# Side-chain replacements in an antibody Fv against a Salmonella beta strand repeat protein

The target was an autotransporter-associated beta strand repeat-containing protein from Salmonella enterica, possibly a single domain of it.

Target sequence: MVKSGDDVLTLSGANSYSGGSLISGGTLVATNVEALGTGDVTNNAVLELNTGGTFDNAISGSGQVVKSGDETLTLSGANSYTGGTLISG

Starting Fv: VH: QVQLVQSGAEVKKPGASVKVSCKAFGYTFTDFAIHWVRQAPGQGLEWVGWINTRHGITNYAQKFQGRVTMTRDTSISTAYMELSRLRSDDTAVYYCARRGYSEENPTIWGQGTMVTVSS VL: DIQMTQSPSSVSASVGDRVTIACRASESIIFFLNWYQQRPGKAPQLLIYAADTLYSGVPSRFSGSGSGTDFTLTINSLQPEDFATYYCQQTIIFPYTFGGGTKLEIK

Predicted structure:
């Protein structure tokens, strides 16, 4: 999965791909903890997690992770991202 | 009909500040991040920075850190770039742009805003 | 910061010629590279994204290739409207740096 445009892309379904994800532009919004499949996530832009539950994917990269929405979310992956985390919900 | 329309040309003295606006038309403003790119006369393109319009998150090129501020007003679909402590080598055309790679979400550039810094 | 080096800085060619323009990144950018065309007095326009993918509406005489650090823009059968300056830009990580540009002049 590759996202490189400046657009906001929302993924709301569960996905099963294992090849990982790269975010290099705009915002990727996940509204399901399984929206990015099972592979690692490299985030160099904005990854927004608008869901509750447990997000298991390992997150790396220089971009920011945003938690939005009212639900409690647990990040359980081996995370190494450097862009910080913003709570906006 | 999707477009970015920038504010008009500015003439400033060294040490002043300039604020350039970029208004979005024909699309939901918070759906696309905005880049600012400048070009001095006869020179190449230079990336100044970026604003995520959804959350207001910014990133600036190091040479502008401390002198540039990018903001947006979502109620009027407008992004802003403010550059302070102007010098003559800040004379350039300043563009706003969004990058998109499909017919549904195309790449759009503003028309450019000439900023001239002279004593 | 990732430095982007374009060569040549200018090239003179005739209608019908094949022209190649090189772009080198100071570290791997995988395939996260855009090419832009800028005609005099106009804003830049996207030609190619992801190193080799032609943007919608761009003529097929334009092509891109490369990965890692070394990239090439090729114009086959140069047309009068291709007189412009061409820029590469890496799109993998902030700051999204541009190459220095290549001015294409028609003989």

Numbering is sequential along each chain and follows no antibody scheme. Antibody residues are marked VH or VL, and unmarked residues belong to the target.

In the starting model, CDR-H1 and CDR-H3 gathered around the target loop containing Gly5 and Asp6. CDR-H2 lay across strand residues including Thr27, Val46, Glu48 and Leu86, while VL met Val2, Leu22, Ser24, Asn44 and Ser62. All structures and outcomes here came from computation, with nothing measured. Each candidate was compared with its parent, the best design up to that point.

## 1. Aspartate in place of VL Thr91

Aspartate in place of VL Thr91 was predicted to improve binding. The threonine in CDR-L3 had only grazed Ser24, whereas the aspartate hydrogen-bonded to it through its own backbone. The benefit may therefore have come from how the loop sat. This candidate became the parent.

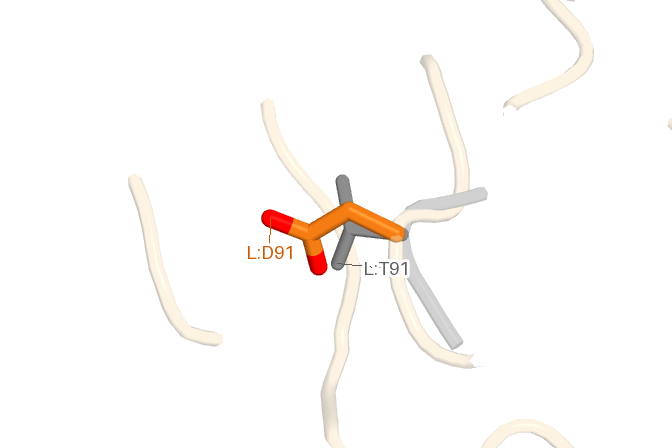
Aspartate (orange) in place of VL Thr91 (gray), with no target residue (blue in the close-ups) near enough to be drawn. Throughout, dashed lines are the polar contacts of just the one model drawn; the description keeps to bonds found in a majority of the models.

## 2. Lysine in place of VH Arg98

Lysine in place of VH Arg98 was predicted to impair binding severely. The arginine had scarcely touched Asp6, yet with lysine the complex could not be modelled reliably. Both carry a positive charge, so arginine's shape or hydrogen bonding may have supported CDR-H3. The parent stayed.

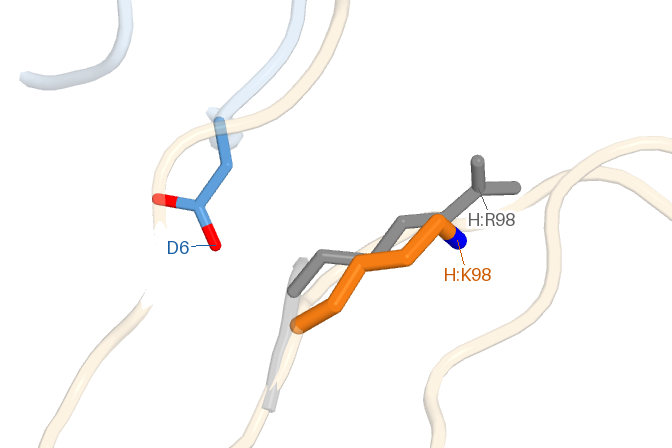
Lysine in place of VH Arg98, beside target Asp6.

## 3. Tyrosine in place of VL Phe32

With tyrosine in place of VL Phe32, predicted binding was impaired. The CDR-L1 phenylalanine had rested against Val2, Leu22 and Ser24, and tyrosine kept Val2 and Leu22. Its hydroxyl may have added unwelcome bulk or polarity beside this largely nonpolar patch. The replacement was dropped.

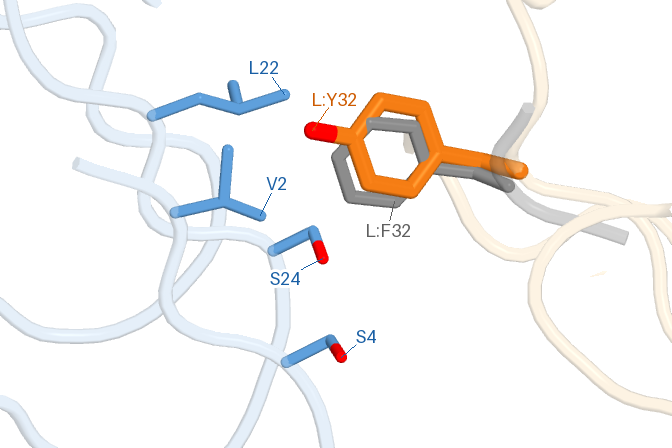
Tyrosine in place of VL Phe32, with target Val2, Ser4, Leu22 and Ser24.

## 4. Asparagine in place of VH Ala33

Asparagine in place of VH Ala33 was predicted to impair binding greatly. The CDR-H1 alanine had sat against Asp6, their backbones hydrogen-bonded, and the variant gave no dependable binding geometry. There was probably little room for more than a methyl group. Alanine remained.

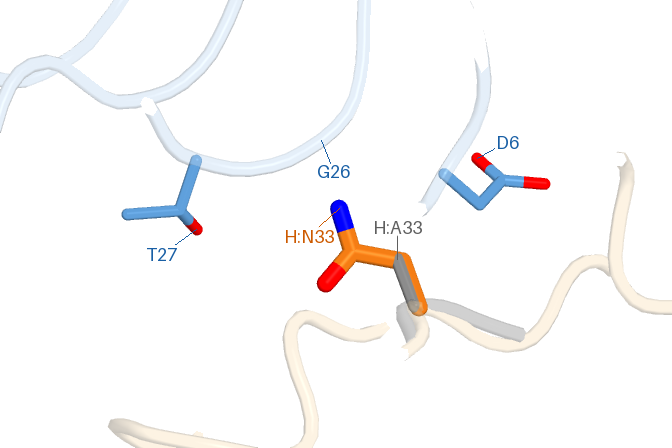
Asparagine in place of VH Ala33, with target Asp6, Gly26 and Thr27.

## 5. Leucine in place of VL Phe32

Leucine in place of VL Phe32 was predicted to improve binding greatly. It kept the ring's contact with Val2 but gave up Leu22 and Ser24, so the contacts alone did not explain the gain. Taken with the tyrosine result, this suggested that a smaller, aliphatic side chain fitted more comfortably. Leucine was carried forward.

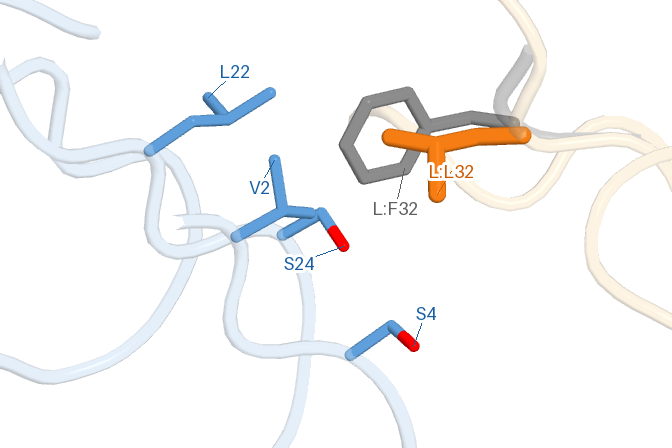
Leucine in place of VL Phe32, with target Val2, Ser4, Leu22 and Ser24.

## 6. Phenylalanine in place of VL Asp91

Phenylalanine in place of VL Asp91 sharply impaired predicted binding. The backbone bond to Ser24 survived, and the ring reached Ser4. Elsewhere, VH Arg54 gained packing against Val8 and Thr27, and VH Arg99 bonded to the Ser4 backbone. However, VH His35 stopped packing against Asp6, and VL Phe31 against Val2. The bulky ring may have shifted the interface at a cost the new contacts could not repay. Aspartate stayed.

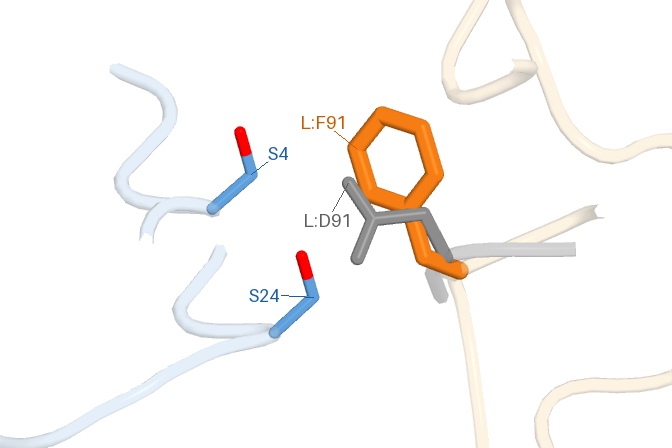
Phenylalanine in place of VL Asp91, with target Ser4 and Ser24.

## 7. Leucine in place of VH Ile57

Leucine in place of VH Ile57 left predicted binding about the same. It retained Gln64 and Leu86 but lost Val46, while VH Trp50 picked up Ala45. This part of the strand surface apparently accepted either hydrophobic isomer in CDR-H2. The parent kept isoleucine.

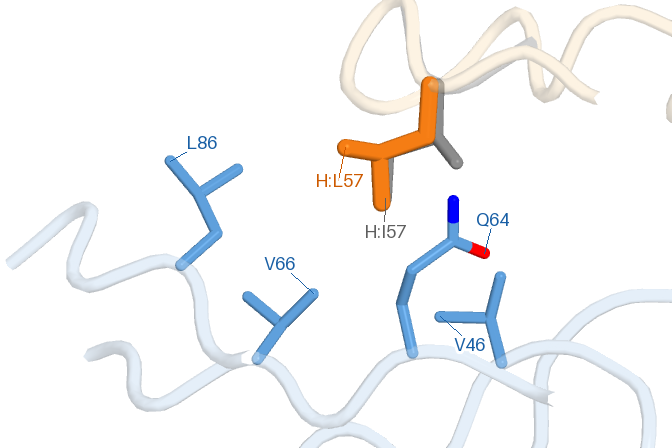
Leucine in place of VH Ile57, with target Val46, Gln64, Val66 and Leu86.

## 8. Leucine in place of VH Tyr101

Leucine in place of VH Tyr101 was predicted to impair binding. The CDR-H3 tyrosine had covered Ser4 and Gly5, while leucine reached only Gly5. VH Arg99 also lost its salt bridge to Asp6 and VL Phe31 its contact with Val2, although VH Arg54 gained Val8. A flat ring probably suited the exposed backbone around glycine better. Tyrosine was retained.

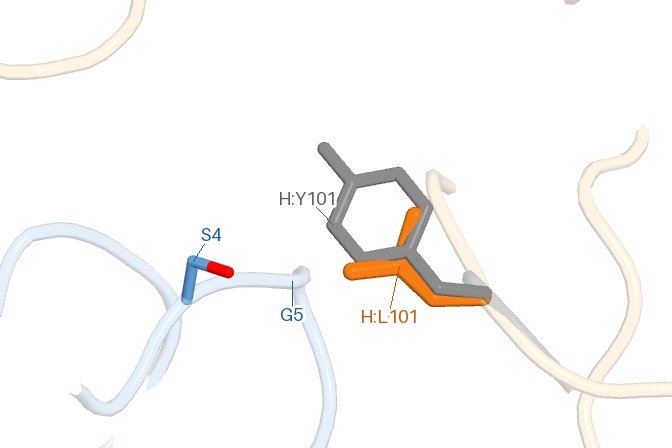
Leucine in place of VH Tyr101, with target Ser4 and Gly5.

## 9. Phenylalanine in place of VH Arg99

With phenylalanine in place of VH Arg99, predicted binding improved. This CDR-H3 position kept its backbone hydrogen bonds to Asp6 but lost the salt bridge and packing there, and VH His35 also ceased packing against Asp6. The charge pair thus seemed dispensable, though no new contact accounted for the gain. This candidate became the parent.

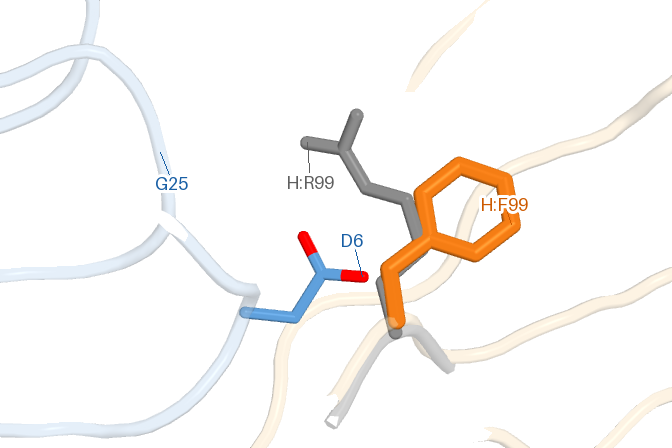
Phenylalanine in place of VH Arg99, with target Asp6 and Gly25.

## 10. Phenylalanine in place of VL Ile92

Phenylalanine in place of VL Ile92 made little difference to predicted binding. Both residues leaned on Leu22 and bonded to Asn44 through the CDR-L3 backbone, so the larger ring appeared to add nothing useful. It was not adopted.

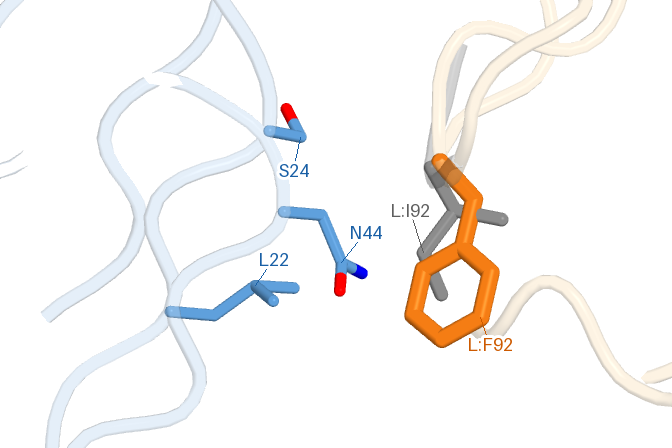
Phenylalanine in place of VL Ile92, with target Leu22, Ser24 and Asn44.

## 11. Threonine in place of VH Asn52

Threonine in place of VH Asn52 was predicted to leave binding essentially unchanged. The asparagine's hydrogen bond to Thr27 and packing against Val46 dwindled to glancing contacts. Meanwhile, VH Trp50 gained Ala45 and VH Arg54 gained Val8, so neighbours in CDR-H2 may have compensated. The parent stood.

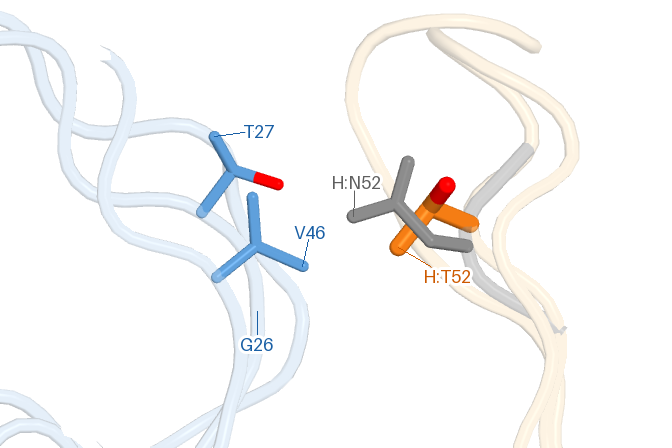
Threonine in place of VH Asn52, with target Gly26, Thr27 and Val46.

## 12. Leucine in place of VH Asn52

Leucine in place of VH Asn52 was predicted to impair binding severely. It kept Val46 but lost the Thr27 hydrogen bond, a loss that had been tolerated with threonine. Here, VH Trp50 also lost a hydrogen bond to Asp6, and VH Ile57 its packing against Val46. A bulkier, wholly nonpolar side chain probably unsettled the surrounding loop. Asparagine stayed.

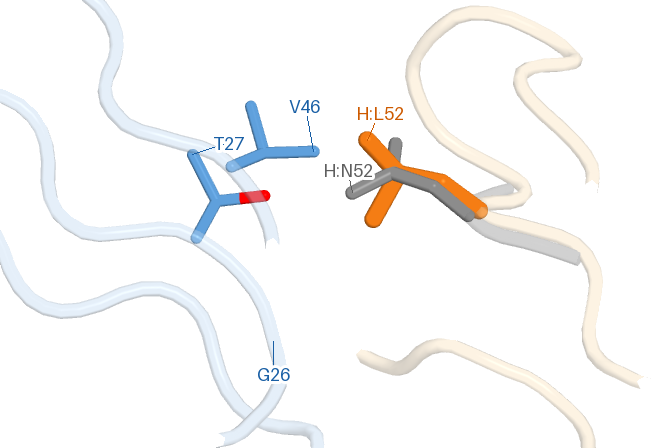
Leucine in place of VH Asn52, with target Gly26, Thr27 and Val46.

## 13. Tyrosine in place of VH His55

With tyrosine in place of VH His55, predicted binding held roughly level. Tyrosine preserved the hydrogen bond to Glu48 and the contact with Val66, and added packing against Glu48, Leu86 and Ser88. The wider footprint brought no clear advantage, and histidine remained.

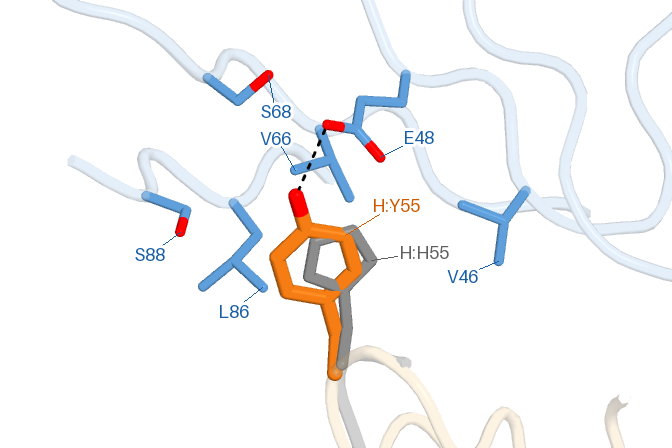
Tyrosine in place of VH His55, with target Val46, Glu48, Val66, Ser68, Leu86 and Ser88.

## 14. Serine in place of VL Phe94

Serine in place of VL Phe94 was predicted to impair binding. The ring had only brushed Asn44 and Ala45, and serine made no lasting target contact. VH Trp50 lost both its Asp6 hydrogen bond and its Val46 packing, although VH Phe99 gained packing against Asp6. The CDR-L3 ring may have braced that tryptophan from across the VH–VL boundary. Phenylalanine was kept.

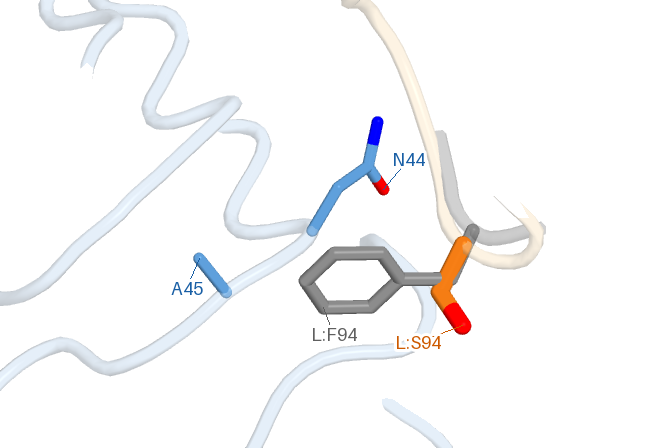
Serine in place of VL Phe94, with target Asn44 and Ala45.

## 15. Leucine in place of VL Ile92

Leucine in place of VL Ile92 had no clear effect on predicted binding. The Leu22 contact and backbone bond to Asn44 persisted, though VL Leu32 came away from Val2. As with phenylalanine, another hydrophobic shape seemed acceptable here. The parent was unchanged.

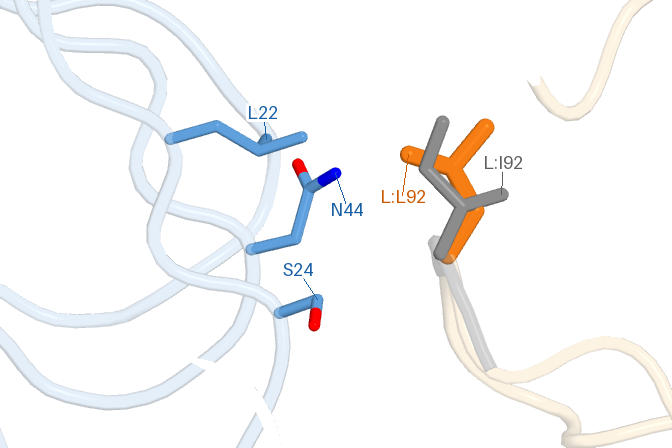
Leucine in place of VL Ile92, with target Leu22, Ser24 and Asn44.

## The resulting design

Candidate 9 was the best overall, combining VL Asp91, VL Leu32 and VH Phe99. Its interface was modelled with confidence, and it was predicted to bind far better than the starting Fv.

Final Fv: VH: QVQLVQSGAEVKKPGASVKVSCKAFGYTFTDFAIHWVRQAPGQGLEWVGWINTRHGITNYAQKFQGRVTMTRDTSISTAYMELSRLRSDDTAVYYCARFGYSEENPTIWGQGTMVTVSS VL: DIQMTQSPSSVSASVGDRVTIACRASESIIFLLNWYQQRPGKAPQLLIYAADTLYSGVPSRFSGSGSGTDFTLTINSLQPEDFATYYCQQDIIFPYTFGGGTKLEIK

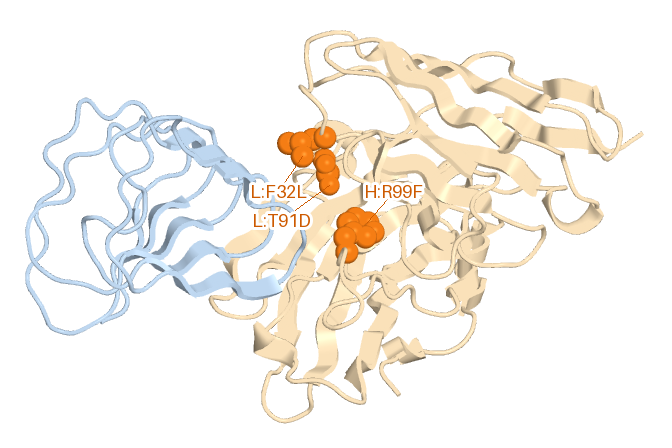
The final complex, with the target pale blue, the Fv pale orange and the side chains that differ from the start as orange spheres.

## What this target wants from a binder

The predictions favored a close fit around Asp6, with hydrogen bonds from the backbones of VH Ala33 and VH Phe99 and the side chains of VH His35 and VH Trp50. Near that loop, they preferred a small residue at VH 33, an aromatic ring at VH 101, and phenylalanine over arginine at VH 99, despite the target's negative charge there.

Across the strands, they favored a compact polar residue at VH 52, and accepted either hydrogen-bonding ring at VH 55 and either aliphatic isomer at VH 57. VH Arg54 paired with Glu48 but was never varied. On the VL side, leucine was preferred at 32 beside Val2 and aspartate at 91 beside Ser24, while 92 accepted each hydrophobic residue tried against Leu22.

The predictions argued against extra bulk at VH 33, leucine at VH 52, and the aromatic rings tried at VL 32 and VL 91. They also favored keeping VH Arg98 and VL Phe94, which hardly touched the target but may have supported the residues that did.